Antibody Fv variants against Alt a 1

Target, the major allergen Alt a 1 of Alternaria alternata: APLESRQDTASCPVTTEGDYVWKISEFYGRKPEGTYYNSLGFNIKATNGGTLDFTCSAQADKLEDHKWYSCGENSFMDFSFDSDRSGLLLKQKVSDDITYVATATLPNYCRAGGNGPKDFVCQGVADAYITLVTLPKSS

Starting Fv (chains H: and L:, each numbered sequentially; target residues take no prefix): VH: QVQLVQSGAEVKKPGASVKVSCKAFGYTFTRYYMHWVRQAPGQGLEWVGWINPDNGGTNYAQKFQGRVTMTRDTSISTAYMELSRLRSDDTAVYYCARWPQQRQYFDIWGQGTMVTVSS VL: DIQMTQSPSSVSASVGDRVTIACRASESVFRYLNWYQQRPGKAPQLLIYAASRLHSGVPSRFSGSGSGTDFTLTINSLQPEDFATYYCQQIIFFIATFGGGTKLEIK

Predicted starting complex, target first:
Amino acid sequence: APLESRQDTASCPVTTEGDYVWKISEFYGRKPEGTYYNSLGFNIKATNGGTLDFTCSAQADKLEDHKWYSCGENSFMDFSFDSDRSGLLLKQKVSDDITYVATATLPNYCRAGGNGPKDFVCQGVADAYITLVTLPKSS
Amino acid sequence: QVQLVQSGAEVKKPGASVKVSCKAFGYTFTRYYMHWVRQAPGQGLEWVGWINPDNGGTNYAQKFQGRVTMTRDTSISTAYMELSRLRSDDTAVYYCARWPQQRQYFDIWGQGTMVTVSS
Amino acid sequence: DIQMTQSPSSVSASVGDRVTIACRASESVFRYLNWYQQRPGKAPQLLIYAASRLHSGVPSRFSGSGSGTDFTLTINSLQPEDFATYYCQQIIFFIATFGGGTKLEIK
């Protein structure tokens, strides 16, 4: 019989296990001028007992918000981010017709980076759980 | 084969400059950042900085700011590091190292270039 | 910048021994910690990345563990070709820092 005691939160229930639920952890980022990132990364781990466990990261002179970056060869995962709100968007294209997407906010704390008054380094303070869903077909 | 080949040893006097080259083989030079790391005799590894070969952007360790200039020539797949106003404590082996943008380690190193600064 | 401290600075051991080398970061680097092996007169080579993952071609007698600030490199059943200096390293904020190194000498 289904369990009746499953706990829901008051505002937004967080699903922490599932075939399409991934744990995002160990976020880091650097804002050399306090606005854009020049380095960021995070770890993705399966929650269903599977072996998925890898790092997504990107580095450039200036990383662009809302641009897709690859998590690396053979991952088939791309991410984009919003540096002002610490937002993360993931997508995984599995075929020409099927794309999974998910979004999360990455809880983090930033402090002085030590290379000038605007230099900040940021580190995650909690895991985020992200549920991948299919994109609706647009036409 | 993927490899990085550096220029030969240099002997310089204090106050001079040195320019070390690092030529890339077997991969697309502009797709990987290049880092420079030095090692004084009997000492550990010390990061100098990086260059983005695609656009020429650089970032230097604070200790070297104002004395180091990193450049590249994409037509010959070669990165350069120039260190000016040399002092005796700049005597070291200087390495170039390739850094894949989606990774957090150096996967290929040059063979090193010994720079000796003596009066 | 994140400071990396290695211990011991040197160790003498016999073939077949188990050797453990420690690395401490001044602030958390999560799992993003690498180990390099440097043989005399040679450039460093990647050994372990992400604290515990062996780079391609690295023998299974090498292992790494740890997260946050405290990390270890372990060599099980030491071989003659393992005498070298070992360095830990992090680069998570686009600035690399290395530990001071641990020189492993074979008795």

All structures and outcomes here were computed, not measured in an assay.

1. The swap H:W99→A removed a CDR-H3 ring that rested against target Q59. Binding-wise, the candidate was predicted to be severely impaired. No reliable pose emerged; the ring may have supported both that contact and the loop's shape.

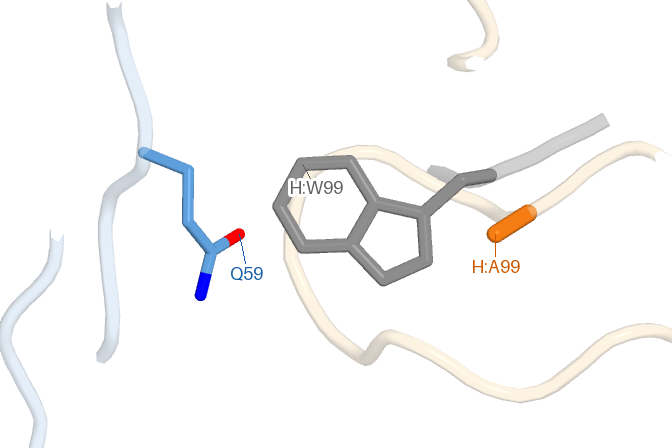
H:W99→A beside Q59, with the old side chain gray, the new one orange and the target blue. Only one of the repeated predictions is pictured each time, with dashes for its possible hydrogen bonds; the text counts only contacts that most of the models share.

2. This candidate combined H:W99→Y, H:Q102→L and L:V29→I. H:W99 had met Q59, H:Q102 had grazed S57 and S70–G72, and L:V29 had no lasting contact. Relative to the best design so far, predicted binding deteriorated sharply. The pose was too uncertain to explain why.

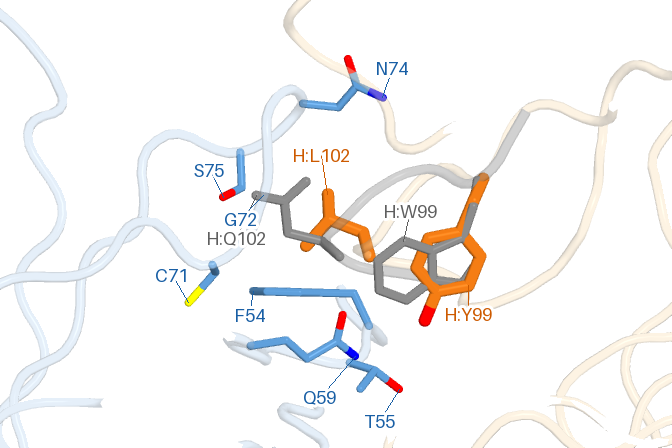
H:Q102→L and H:W99→Y near F54, Q59 and G72, with the old binder overlaid on the new pose.

3. H:W99→Y came with H:R103→K and L:E27→Q. H:W99 had contacted Q59, H:R103 had brushed S57, Q59 and E73, and L:E27 had salt-bridged R111. This binder was predicted to bind far more weakly than the best design so far. It docked differently, with H:K103 against N48, H:Y99 grazing D19 and the salt bridge gone. Tyrosine may have been a poor substitute for tryptophan, though it was not tested alone.

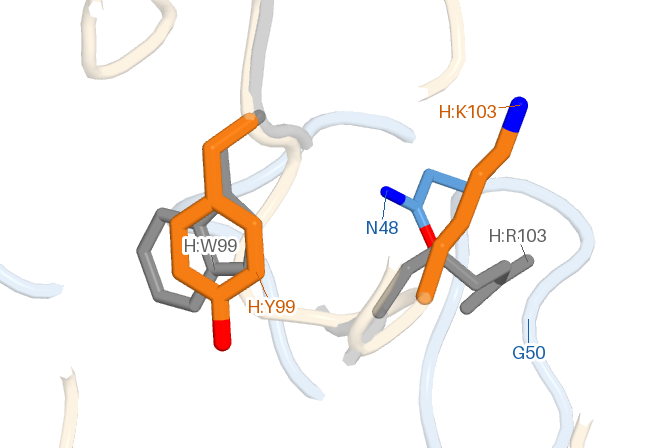
H:R103→K and H:W99→Y with N48 and G50, the old binder overlaid on the new pose.

4. H:W99→T, H:Q102→N and H:Q104→Y altered CDR-H3, where the old residues had respectively met Q59, skimmed S57 and S70–G72, and hydrogen-bonded to Y28. Modelled affinity was greatly lowered. No dependable pose was found, but loss of H:W99, common to every candidate up to here, was a plausible cause.

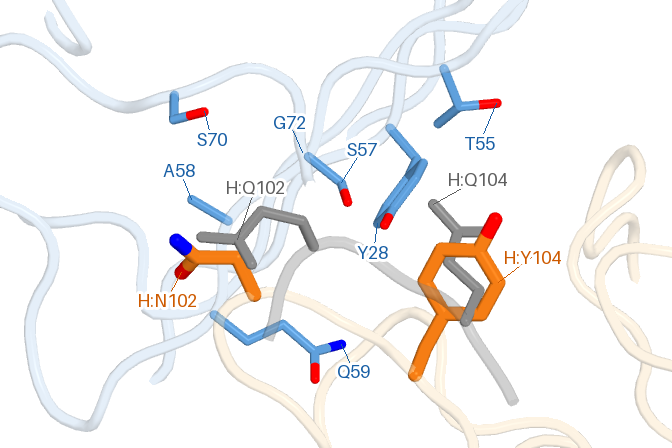
H:Q102→N and H:Q104→Y near Y28, T55 and S57.

5. L:Y32→R replaced a CDR-L1 tyrosine that lay against E26, Y28 and T55 and hydrogen-bonded to the E26 backbone. The result was a tighter predicted binder and became the best design so far. Arginine kept the backbone bond and added an E26 salt bridge and hydrogen bonds to Y28, N43 and T55. Its charge probably suited this acidic, polar patch. The pose also shifted, moving H:Y33 from A60 and D61 to Q59.

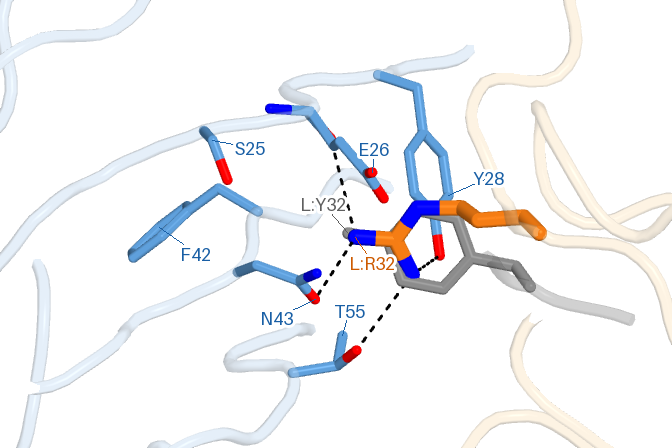
L:Y32→R among E26, Y28, N43 and T55.

6. The swaps were H:Q102→N, L:R32→Y and L:F93→Y. H:Q102 had touched F54 and G72 and bonded to the T55 and C71 backbones, L:R32 had paired with E26, and L:F93 had lain against Y28, V121 and Q123. With these in place, the target was predicted to be engaged about equally well, and the swaps were not kept. H:N102 bonded through its backbone to S57, and L:Y93 to R30 and Q123, perhaps offsetting the lost salt bridge.

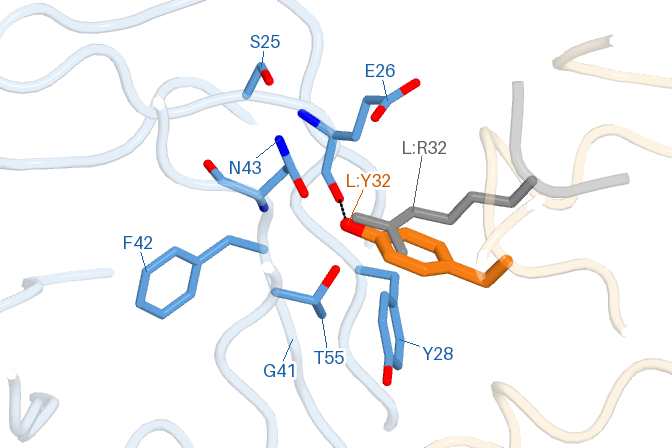
L:R32→Y beside E26, Y28 and N43.

7. H:P100→V, H:Q102→L and L:R32→Y replaced a proline without steady contacts, the glutamine bonded to T55 and C71, and the arginine paired with E26. Binding-wise, the variant was heavily impaired in the model. H:V100 stayed clear of the target, H:L102 met only G72, and the salt bridge disappeared. Losing polar contacts on both chains may have been the cost.

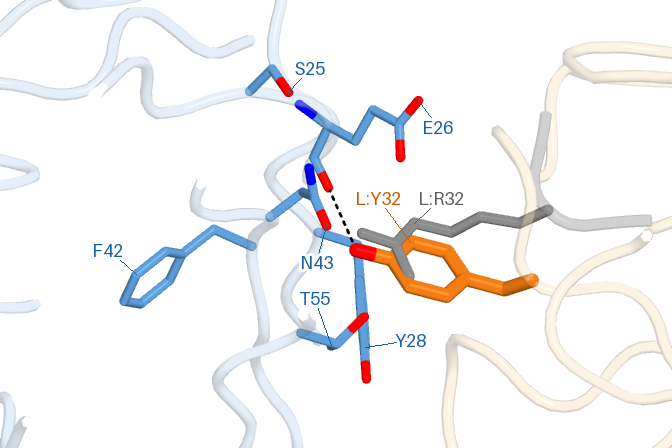
L:R32→Y with E26, Y28 and T55.

8. H:Q102→I, L:R32→Y and L:F93→Y changed the residues facing F54, E26 and V121, respectively. Against the best design so far, computed binding deteriorated. H:I102 touched G72 and bonded through its backbone to S57. Only this residue differed from candidate 6, suggesting that the site preferred a polar side chain to a hydrophobic one.

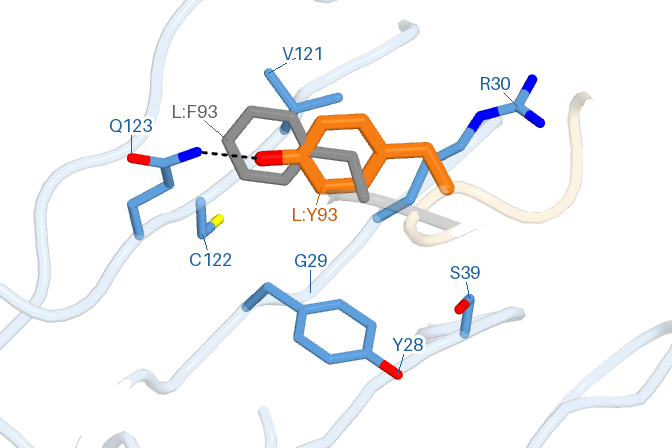
L:F93→Y near Y28, R30, V121 and Q123.

9. This candidate carried H:G57→Y, H:R103→L and L:F93→E. H:G57 had brushed A60 and D61, H:R103 had touched F54 and bonded to the D53 backbone, and L:F93 had covered Y28, V121 and Q123. It was predicted to bind much more weakly than the best design so far. No trustworthy pose emerged. A carboxylate would probably suit the Y28/V121 surface poorly, but no swap was isolated.

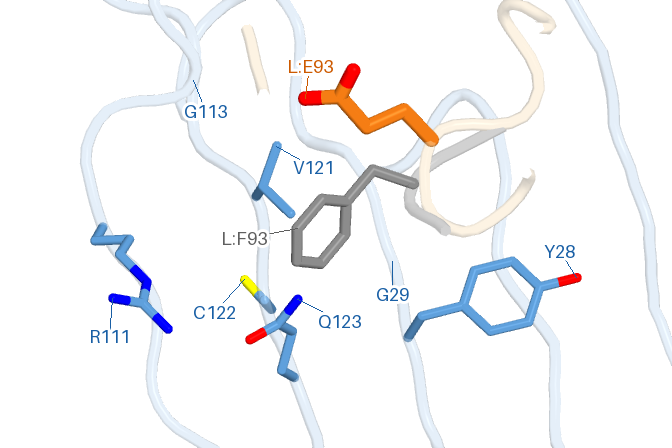
L:F93→E with Y28, V121 and Q123.

10. H:R31→N, H:G56→Y and H:Q101→N came together. H:R31 had salt-bridged E73, H:G56 had grazed D61, and H:Q101 had hydrogen-bonded to S57 and S70. Expected affinity was lowered steeply. The pose was unresolved, so shorter reach from the asparagines and crowding by the tyrosine remained guesses.

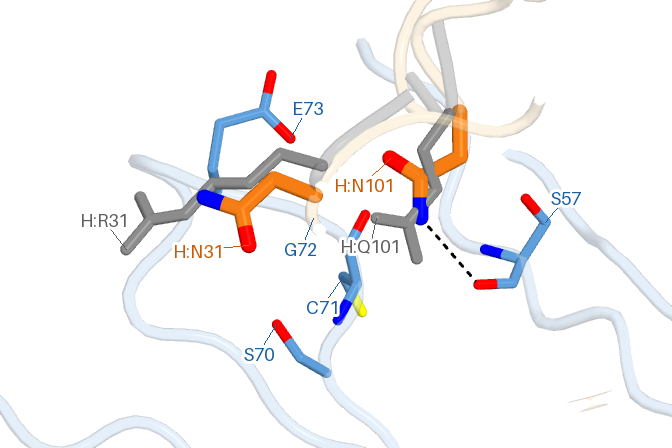
H:Q101→N and H:R31→N near S57, S70 and E73.

11. L:R32→M alone replaced the arginine bonded to E26, Y28, N43 and T55. The result was a far looser predicted binder than the best design so far. Methionine retained only packing against Y28, and the pose shifted. Unlike arginine and tyrosine, its side chain cannot donate a hydrogen bond to the E26 backbone, which likely mattered.

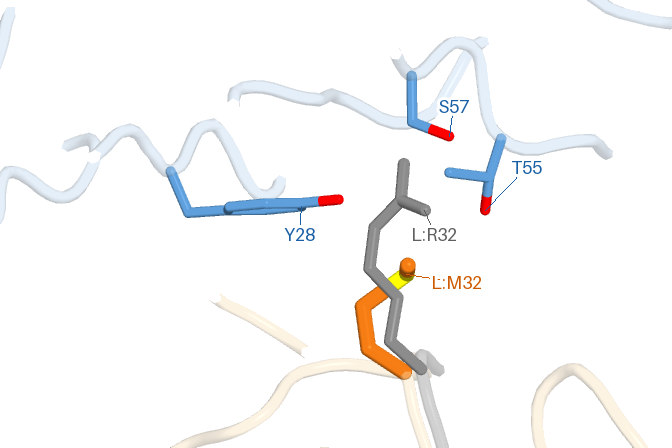
L:R32→M near Y28, T55 and S57, with the old binder overlaid on the new pose.

12. The swaps were H:Q102→T, L:R31→S and L:I92→M. H:Q102 had contacted F54, T55, C71 and G72, L:R31 had scarcely reached E26, and L:I92 had rested on Y28 and Q123. With these in place, the target was predicted to be engaged better, and all three were carried forward. H:T102 kept the F54, T55 and G72 contacts and added hydrogen bonds to E73. L:S31 bonded to E26, while L:M92 kept the isoleucine's partners. The small hydroxyl residues plausibly helped, though their contributions could not be separated.

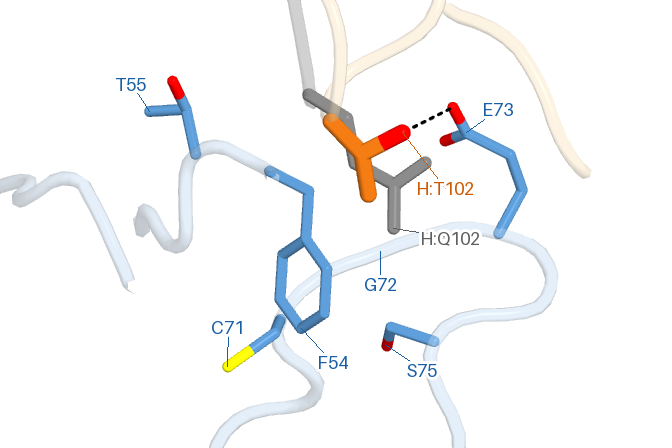
H:Q102→T among F54, T55, G72 and E73.

13. H:G57→K, H:P100→V and L:F93→Y followed. H:G57 had no stable contact, H:P100 had skimmed E73, and L:F93 had met Y28, G29 and V121, its backbone bonding to S39. Binding-wise, the candidate was predicted to be slightly improved, and it became the best design so far. H:K57 salt-bridged D61, L:Y93 added packing against R30 and a hydrogen bond to Q123, and H:V100 remained peripheral. Either new polar contact could have supplied the small gain.

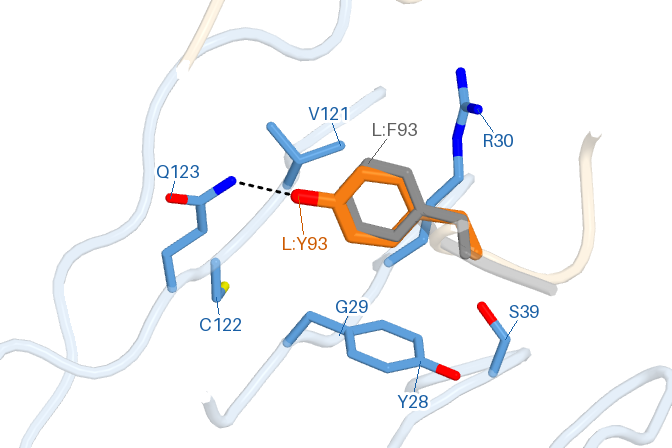
L:F93→Y beside Y28, R30, V121 and Q123.

14. L:R32→Y, L:H55→Y and L:Y93→F replaced the salt-bridge partner of E26, a histidine without lasting contacts, and the tyrosine bonded to Q123. Predicted binding persisted essentially unchanged, and the swaps were not kept. L:Y55 stayed off the target, and the E26 and D61 salt bridges and that Q123 bond were lost. L:Y32 held the E26 backbone and lay against E26, Y28 and N43, which may have compensated.

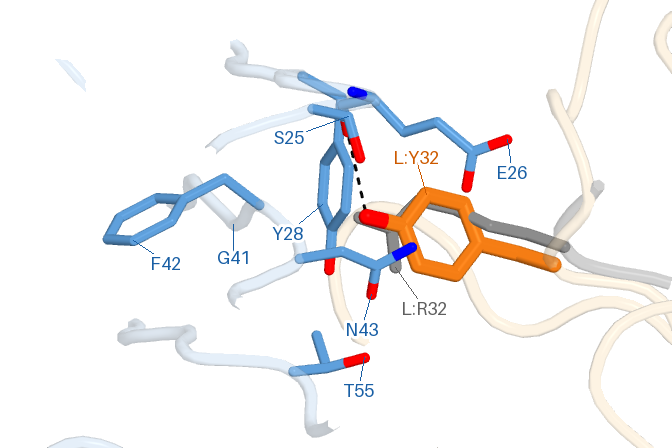
L:R32→Y against E26, Y28 and N43.

15. H:M34→I, at a position without steady target contact, accompanied L:R32→Y and L:Y93→F, which again replaced partners of E26 and Q123. This binder was predicted to bind about as strongly as the best design so far, which was retained. H:I34 gained no contact, L:Y32 bonded to the E26 and N43 backbones, and L:F93 still covered Y28 and V121. Both salt bridges were again lost, suggesting they were dispensable in this background.

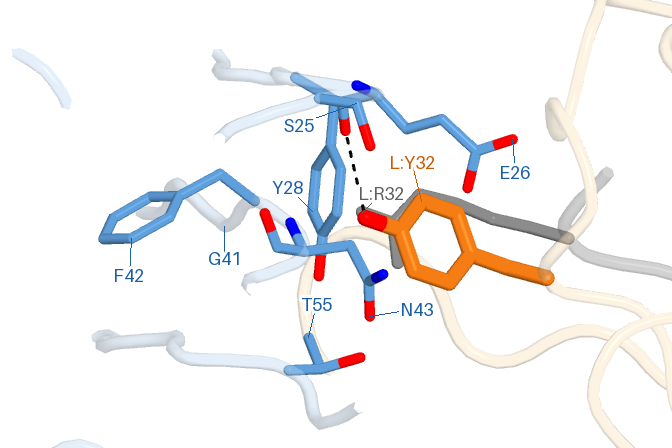
L:R32→Y among E26, N43 and T55.

The best design overall was candidate 13, carrying H:G57→K, H:P100→V, H:Q102→T, L:R31→S, L:Y32→R, L:I92→M and L:F93→Y. It had a confidently modelled interface and was predicted to bind far better than the start.

Its sequence: VH: QVQLVQSGAEVKKPGASVKVSCKAFGYTFTRYYMHWVRQAPGQGLEWVGWINPDNGKTNYAQKFQGRVTMTRDTSISTAYMELSRLRSDDTAVYYCARWVQTRQYFDIWGQGTMVTVSS VL: DIQMTQSPSSVSASVGDRVTIACRASESVFSRLNWYQQRPGKAPQLLIYAASRLHSGVPSRFSGSGSGTDFTLTINSLQPEDFATYYCQQIMYFIATFGGGTKLEIK

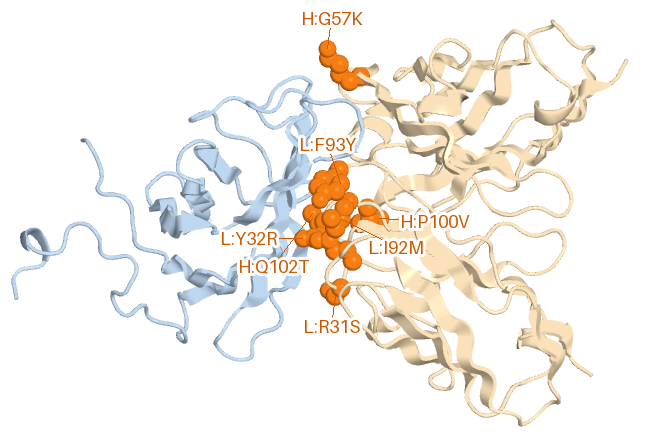
The final complex, with the target pale blue, the binder pale orange and side chains differing from the start as orange spheres.

On the light chain, the predictions favored a hydrogen-bond donor at L:32 facing E26. Arginine beat tyrosine as a single swap, although tyrosine kept pace in several combinations. They also favored either phenylalanine or tyrosine at L:93 over Y28 and V121, with L:M92 against Y28, L:S31 bonded to E26 and L:E27 paired with R111.

On the heavy chain, they favored a polar residue at H:102, with threonine reaching T55 and E73 in the best design. H:R31 lay against E73, H:Q101 bonded to S57, and H:R103 held the D53 backbone.

The predictions disfavored methionine at L:32 and every tested replacement of H:W99, even though that tryptophan was not among the final contacts. On the weaker evidence of combined swaps, they also argued against leucine or isoleucine at H:102 and an acidic residue at L:93.